# Minibinder design against a bacterial DUF6795 domain-containing protein

Target, a bacterial DUF6795 domain-containing protein: MFSWLKKYDVHLSPAIHGMVTQDGKPVAGAEVWRELTYDTDFIDKALTGADGSFAFPPKQIRSRKPGGLAEMRTRQVVSVRYNDKQYLLWYLTTSSIQPQQAIVQKLSALHCDLNNEELEQVFPNIEKPDFPHSTFSICRWNDEPLTQRSE

Starting design, a 65-residue minibinder: SREARLREIFRKHKAVAEEYRMLYEKYGDEFREALLDYLDTITDEGDAWVKLLRFMNKLDRKFGQ

The two are predicted to dock like this:
């Protein structure tokens, strides 16, 4: 009867660590935005350091929405603004309110050269193997994605 | 045309194209027209893709109520 009053811990994002380069050279002082959406928006910003590095802390909220009737999803967007242009570092949506191992791992080490092409990159979903993850990103990882597309 | 402008953004930014495809399947022409009306207000093409992505998120919340 009172399940709609229950609050859940909703994981919106793990900690994020990354590096921004252009032609392999660090991009310092660039503004990085993290935009997390679950029912409403949660936006924070960071600046790249002298070595091009940036970071965001984990983000979790308390919400009654998981107990409701509507299906909810979390959208994760990370972008960087440099020289009046914006570049996509991470775009992913998920219906999970729990941390997902492959996403945690990928977001722990973003390596993003501004000259890279934005690609759809498909990678294994450890928690639900039948439903691979995909992200759209200029960033690259050591692992080969399941699928890369440049259309 | 406004449609050609949108297609060029989709060509350059696959994430925007994928989000549009999912939301258009859910909401149809009303979503498309709202998005095109918003695109008409954007004058800086360097920022257009991220503004569209953010606006589509707002429309998803509006139409999903």
């Amino acid at each position: 009867m009172f399940s709609w009053l229950k609050k859940y811990d909703v994981h919106l994002s793990p900690a994020i660590h990354g590096m921004v380069t252009q032609d392999g050279k660090p991009v310092a002082g660039a503004e990085v935005w993290r935009e997390l959406t679950y029912d409403t928006d949660f936006i924070d910003k960071a600046l790249t350091g002298a070595d091009g590095s940036f970071a965001f802390p984990p983000k979790q909220i308390r919400s009654r929405k998981p107990g409701g009737l509507a299906e909810m999803r979390t959208r994760q967007v990370v972008s960087v603004r440099y020289n009046d242009k914006q570049y996509l570092l991470w775009y992913l949506t998920t219906s999970s309110i729990q941390p997902q191992q492959a996403i945690v791992q990928k977001l722990s080490a973003l390596h993003c050269d501004l000259n890279n092409e934005e690609l759809e990159q498909v990678f294994p979903n450890i928690e639900k193997p039948d439903f691979p993850h995909s992200t759209f990103s200029i960033c690259r990882w050591n692992d080969e994605p399941l699928t890369q597309r440049s259309e | 045309s406004r449609e050609a402008r949108l297609r060029e953004i989709f060509r350059k930014h696959k994430a925007v194209a994928e989000e549009y495809r999912m939301l258009y399947e859910k909401y149809g022409d009303e979503f498309r027209e709202a998005l095109l009306d918003y695109l008409d207000t954007i004058t800086d093409e360097g920022d257009a893709w991220v503004k569209l992505l953010r606006f589509m998120n707002k429309l998803d919340r509006k139409f999903g109520q």

The site on the target was built mostly from strand residues: the aromatic and aliphatic W33, V77, Y87, L88, Y91 and F136, and the polar or charged E35, T37, D41, R75, R81, Q86 and T93. Target loops added D39, T40, R73, D84 and E118. The binder faced this surface with helix 2, helix 4 and the loop residue H13.

All structures were generated by a model, and the binding effects were predicted from them rather than measured. Each step made one or more replacements in the best design so far, called the incumbent.

## 1. W49Y

W49Y against the incumbent: the predicted advantage in binding went to the incumbent. W49, on binder helix 4, had rested against target Q86, Y87 and L88 and hydrogen-bonded to the backbone of Q86. The tyrosine variant could not be placed reliably on the target, so its contacts were unknown. Tyrosine has a smaller ring and carries its hydrogen-bond donor in a different place, and probably could not do both of tryptophan's jobs.

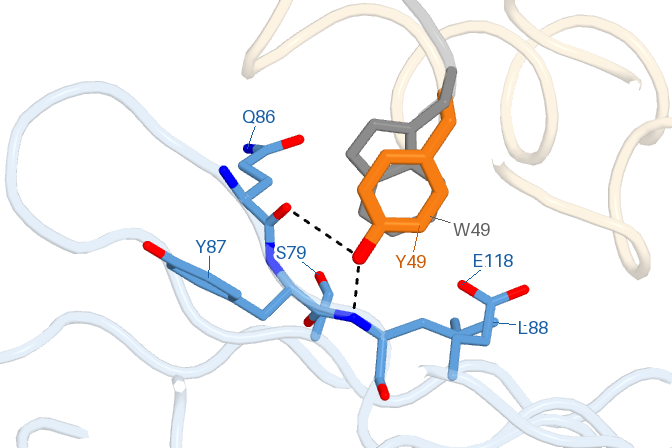
W49Y near target Q86, Y87 and L88, with the old side chain in gray, the new one in orange and target residues in blue, as in all the close-ups. Dashes in these pictures mark polar contacts in a single prediction; the discussion ignores those that don't recur across predictions.

## 2. E19K

Carrying E19K, the binder was predicted to bind less well than the incumbent. E19, on helix 2, had formed a salt bridge with target R75, and both hydrogen-bonded to and lay against target Y91. No dependable binding mode emerged for the variant. The likely cause was the charge reversal, which would put a positive side chain beside the arginine that had paired with the acid.

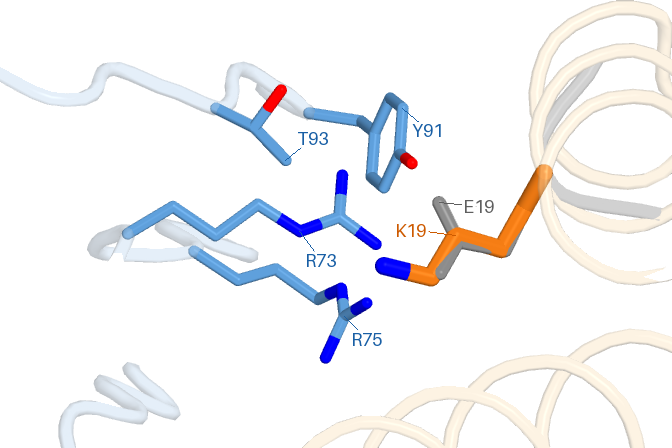
E19K near target R73, R75 and Y91, with the variant laid onto the earlier design's pose.

## 3. E19D+N57D

With E19D+N57D tried, modelled binding held about steady. The shorter D19 kept the salt bridge with target R75 and the hydrogen bond to target Y91, but no longer packed against the tyrosine. On helix 4, N57 had hydrogen-bonded to target T37, D41 and R75. D57 still touched T37 and R75, but traded those hydrogen bonds for a salt bridge with R75 and brought its negative charge close to D41. Gains and losses may have cancelled. The incumbent was kept.

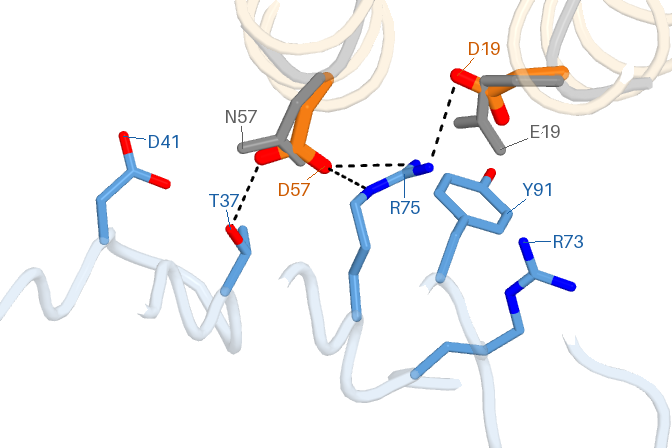
E19D+N57D among target T37, D41, R75 and Y91.

## 4. K14P+V50I

With K14P+V50I, the binder was predicted to hold the target far more firmly. K14, at the start of helix 2, had made a backbone hydrogen bond to target E118, touched target F136 and E151, and hydrogen-bonded to the backbone of E151. P14 gave up the hydrogen bonds and sat against E118 and F136. On helix 4, I50 touched target Q86 just as valine had.

Proline often suits the first turn of a helix, and may have stiffened this end while offering a compact surface to F136. Isoleucine added a little nonpolar bulk. Since the replacements came together, neither could be given the credit alone. Both were carried forward in the new incumbent.

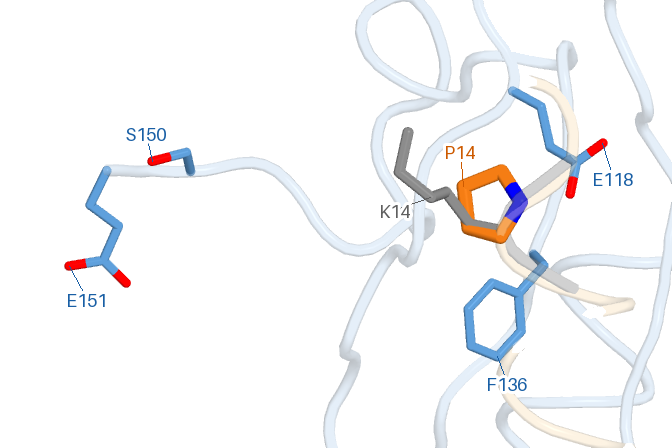
K14P near target E118, F136 and E151.

## 5. E19S

Given E19S, the binder was expected to bind the target far less readily. It adopted a different pose, in which S19 hydrogen-bonded to the backbone of target Q86 and the former contacts with target R75 and Y91 were gone. Serine is short and neutral, so it could not preserve the salt bridge as aspartate had. This suggested that an acid at position 19 helped fix where the whole binder sat.

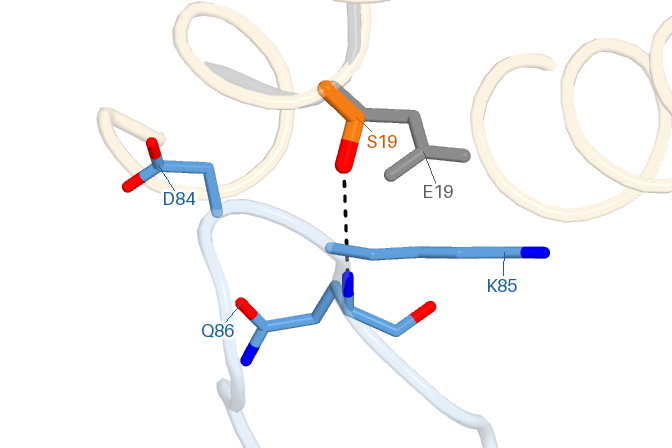
E19S near target D84, K85 and Q86, with the old binder laid onto the new pose.

## 6. P14R

Under P14R, the modelled interface became weaker. Where proline had leaned on target E118 and F136, R14 kept the F136 contact, restored the backbone hydrogen bond to E118 and added a salt bridge with target E120. Over on helix 4, however, binder N57 lost its packing against target T37 and its hydrogen bond to target D41. The local contacts alone did not explain the result. Proline's rigidity may have done more to seat the binder than a flexible salt bridge could.

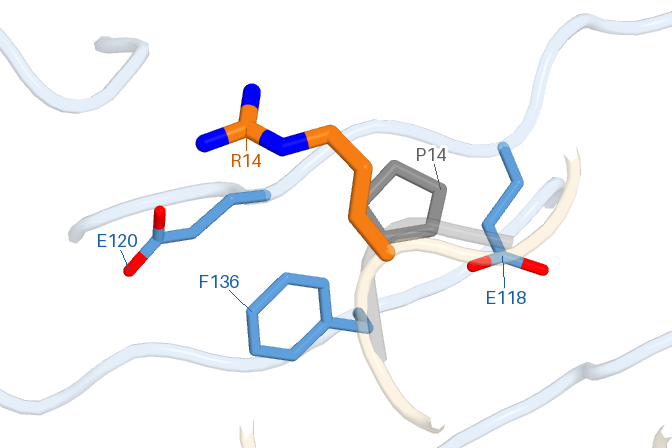
P14R near target E118, E120 and F136.

## 7. A15L+R54V

A15L+R54V against the incumbent: a large predicted advantage to the incumbent. A15, on helix 2, had nestled against target Y91 and F136 while its backbone hydrogen-bonded to target E118. R54, on helix 4, had lain against target W33 and E35 and formed a salt bridge with E35. The model found no convincing placement for the variant. Leucine may have crowded the aromatic rings, and valine had neither the reach nor the charge of arginine, but this step could not separate the two effects.

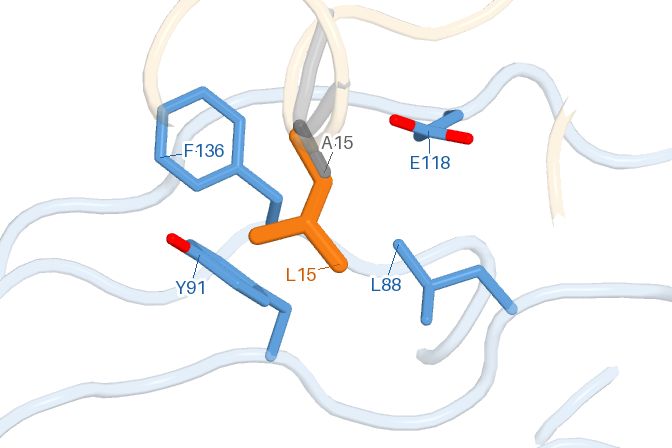
A15L near target L88, Y91, E118 and F136, with the variant laid onto the earlier design's pose.

## 8. H13R

Carrying H13R, the binder was much impaired in predicted binding. H13, in the loop just before helix 2, had hydrogen-bonded to target E118. Arginine could in principle pair with that glutamate, yet the variant's position on the target was left uncertain. A complementary charge was apparently not enough, and the compact histidine ring may have presented its donor at a more suitable distance.

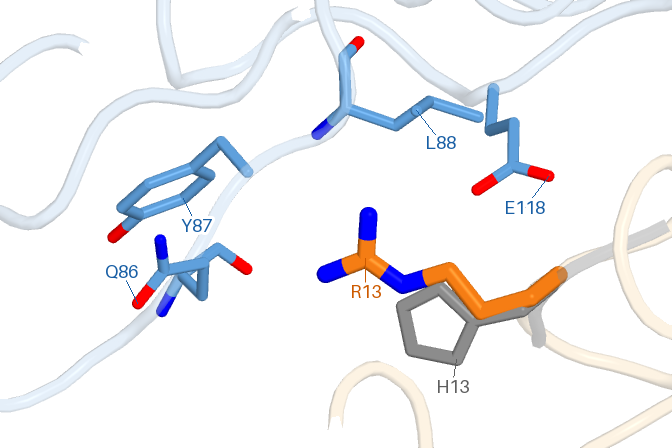
H13R near target Q86, Y87, L88 and E118, with the variant laid onto the earlier design's pose.

## 9. W49Y

When W49Y was tried again, now alongside P14 and I50, modelled binding dropped sharply. The incumbent's tryptophan still lay along target Q86, Y87 and L88 and hydrogen-bonded to the Q86 backbone, and the tyrosine variant again gave no trustworthy pose. A decline in both backgrounds suggested that this stretch of strand called for the shape and donor of the indole ring, beyond simply an aromatic side chain.

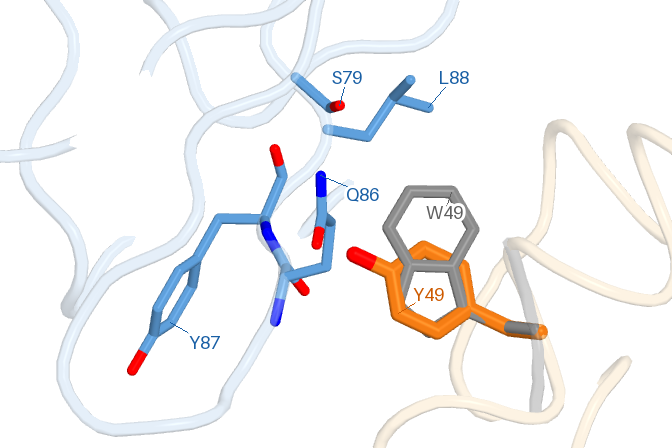
W49Y near target S79, Q86, Y87 and L88, with the variant laid onto the earlier design's pose.

## 10. E19W+R54Y

With E19W+R54Y, the binder was computed to hold the target far less firmly. W19 lay against target R75 and Y91, but without the glutamate's salt bridge or hydrogen bond. Y54 touched target E35, having lost the arginine's salt bridge to it and the contact with target W33. Binder N57 also came away from target T37 and lost its hydrogen bond to target D41. Large rings seemed a poor exchange for matched charges, although the share of each replacement was unknown.

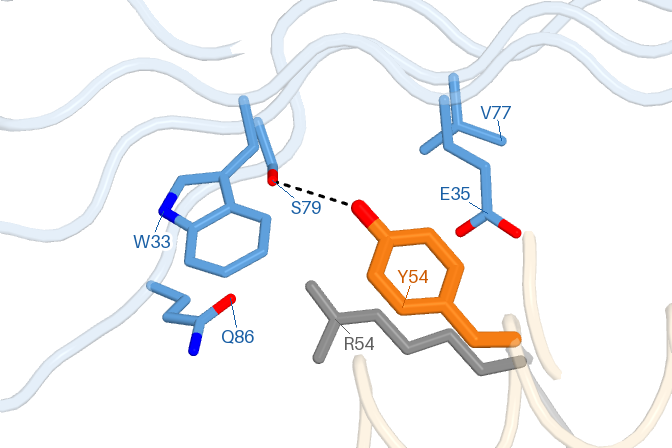
R54Y near target W33, E35 and V77.

## 11. A15L

Given A15L alone, the binder was predicted to bind the target much less readily. L15 kept alanine's contacts with target Y91, F136 and E118, and also reached target L88. The pose shifted, however, and packing was lost between binder E19 and target Y91, binder L53 and target V77, and binder R54 and target W33. The larger side chain appeared to act as a wedge, gaining contact locally while loosening both helices. It also showed that A15L could cause a large predicted loss without R54V.

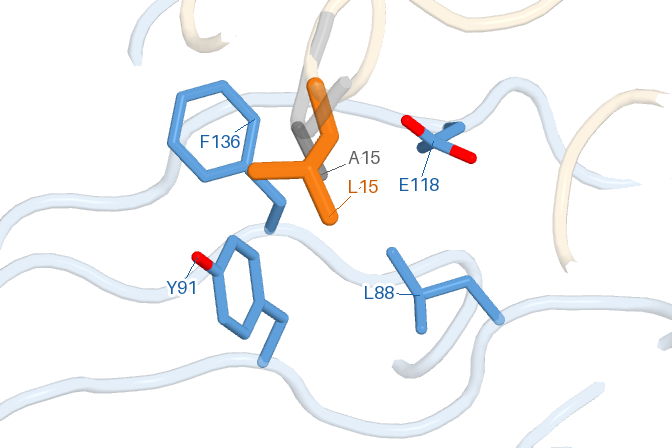
A15L among target L88, Y91, E118 and F136.

## 12. A15M

Under A15M, the predicted interface became far weaker. The variant had no well-defined binding mode, so there were no new contacts to compare with those of alanine. Methionine is unbranched and more flexible than leucine, but that did not help. The space beside target Y91 and F136 seemed to limit the size of the side chain, whatever its shape.

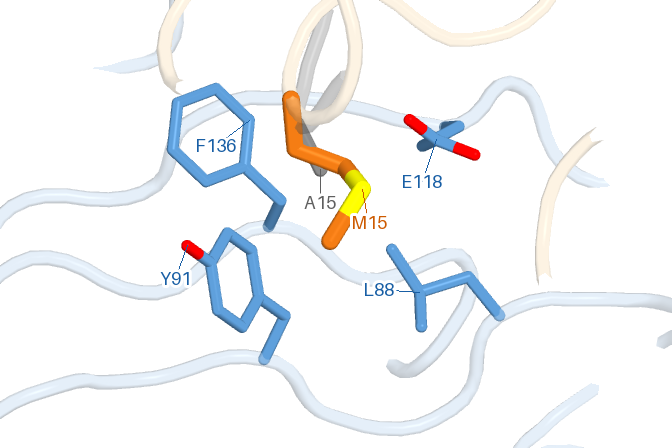
A15M among target L88, Y91, E118 and F136.

## 13. A15H+R54N

A15H+R54N against the incumbent: the model gave the advantage in binding to the incumbent. H15 kept alanine's contacts, added packing against target L88 and E118, and made a further hydrogen bond to E118. N54 only grazed target E35, losing the salt bridge and the contact with target W33.

Elsewhere, binder G46 gained a backbone-to-backbone hydrogen bond with target Q86, and binder W49 reached target S79. Binder E19 no longer packed against target Y91, and binder N57 parted from target T37. Extra bulk at position 15, the lost charge at 54, or both may have outweighed the gains.

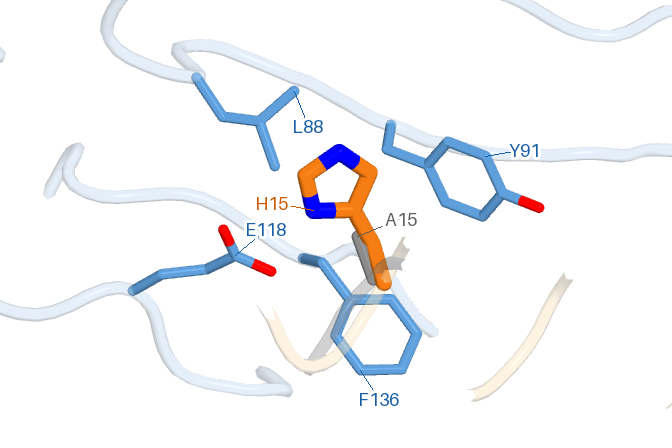
A15H among target L88, Y91, E118 and F136.

## 14. H13L

Carrying H13L, the binder was predicted to bind far worse than the incumbent. L13 still touched target E118, but could not hydrogen-bond to it as histidine had, which left a nonpolar group beside a carboxylate. Taken with H13R, this suggested that the loop position needed a hydrogen-bonding side chain of about histidine's size.

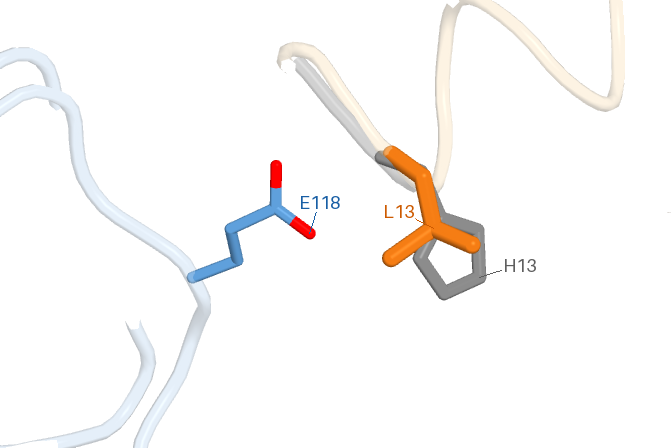
H13L beside target E118.

## 15. P14K+A15G

With P14K+A15G tried, binding dropped in the model. K14 touched target F136 and regained its backbone hydrogen bond to target E118, in place of proline's packing there. G15 kept its own backbone hydrogen bond to E118, but had no methyl group to set against target Y91 and F136. Binder E19 gained packing against target R75, while binder N57 lost its hydrogen bond to target D41. Both replacements would make the start of helix 2 more flexible, and glycine probably left a small gap, so either could have contributed.

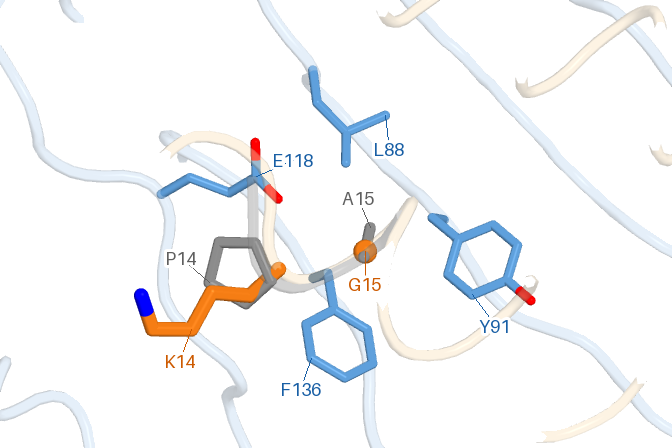
P14K+A15G near target L88, Y91, E118 and F136.

## 16. I50M+L53E

With I50M+L53E, the binder was expected to hold the target much less firmly. On helix 4, I50 had touched target Q86. L53 had been seated against target R75, V77 and Y91, with a backbone hydrogen bond to R75. The variant could not be docked with any certainty. Putting a carboxylate on the largely nonpolar patch of V77 and Y91 was a plausible cause, even with R75 nearby, but I50M was not tested separately.

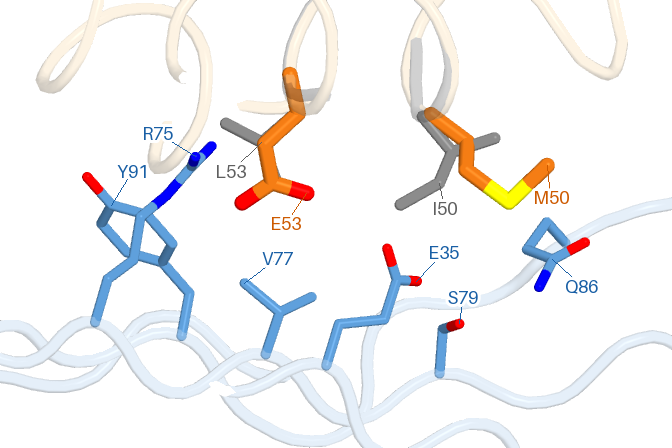
I50M+L53E near target R75, V77, Q86 and Y91, with the variant laid onto the earlier design's pose.

## 17. D60E

Given D60E, the binder was predicted to bind the target far more readily. D60, on helix 4, had paired with target R75 in the starting design, but had no consistent partner in the incumbent. E60 formed a salt bridge with the target loop residue R73. The charge was unchanged, so the extra methylene group probably supplied the reach that aspartate lacked. The variant became the incumbent.

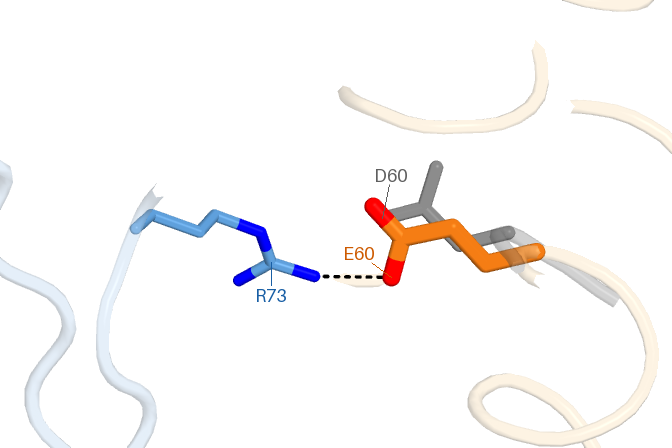
D60E beside target R73.

## 18. M22Y

Under M22Y, the computed interface became stronger. M22, on helix 2, had only brushed target R73, Y91 and T93, whereas Y22 rested against R73. Binder E18 also gained packing against target Y91, and binder D47 formed a salt bridge with target R81, as it had in the starting design. An aromatic ring is a good partner for an arginine side chain, and may have steadied the one that binder E60 already engaged. Y22 was carried forward in the new incumbent.

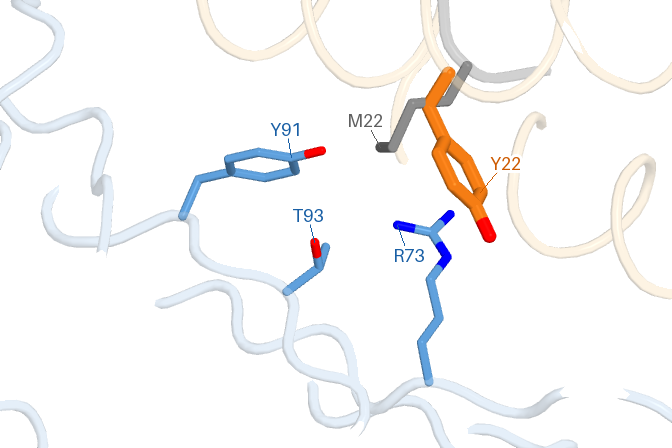
M22Y near target R73, Y91 and T93.

## 19. P14R+Y22D

P14R+Y22D against the incumbent: the predicted advantage lay heavily with the incumbent. The pair removed the proline that sat against target E118 and F136 and the ring that lay on target R73, and no reliable complex was obtained. P14R had already lowered predicted binding in step 6, so the effect of Y22D was uncertain. Aspartate might have attracted R73, but it offered little packing surface and added negative charge near binder E18 and E19.

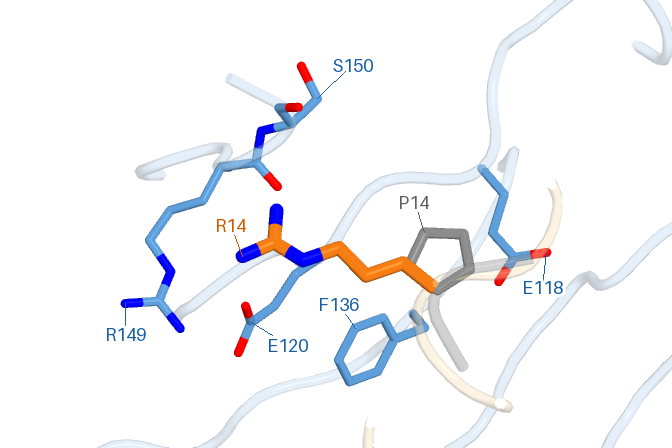
P14R near target E118, E120 and F136, with the variant laid onto the earlier design's pose.

## The best design

The best design came from step 18 and carried K14P+M22Y+V50I+D60E. It was predicted to bind far better than the starting design, and its interface was modelled with confidence.

Final sequence: SREARLREIFRKHPAVAEEYRYLYEKYGDEFREALLDYLDTITDEGDAWIKLLRFMNKLERKFGQ

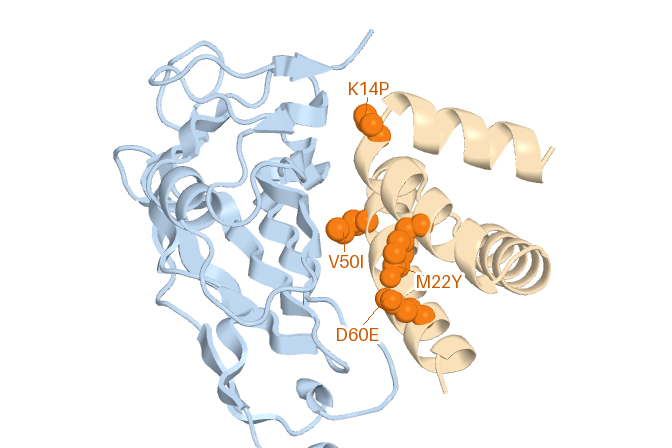
The whole final complex, with the target in pale blue, the binder in pale orange and the side chains that differ from the start as orange spheres.

## What the predictions favored for this target

Around the start of helix 2, the predictions favored compact side chains: histidine at 13 to hydrogen-bond to target E118, proline at 14 against target E118 and F136, and alanine at 15 against target Y91 and F136. Binder E18 lay against the same aromatic rings. Target R73 and R75 were best met by an acid at 19, glutamate at 60 for its reach, and tyrosine at 22 for packing.

On helix 4, the favored design kept tryptophan at 49 along target Q86 to L88, and leucine at 53 against target V77 and Y91. Around these, binder D47 paired with target R81, binder R54 with target E35 and binder R61 with target D41, while binder N57 hydrogen-bonded to target T37, D41 and R75. The evidence for positions 53, 54 and 57 came only from combined replacements, and 18, 47 and 61 were never varied. I50 arrived together with P14 and had no steady contact in the final model, so its value remained unclear.

The predictions argued against bulk at 15, loss of the acid at 19, tyrosine at 49, arginine at 13 or 14, and leucine at 13. With less certainty, they also disfavored glycine at 15, an acid at 53 and a neutral residue at 54. New contacts at one position did not improve predicted binding when they came with a looser fit across the rest of the site.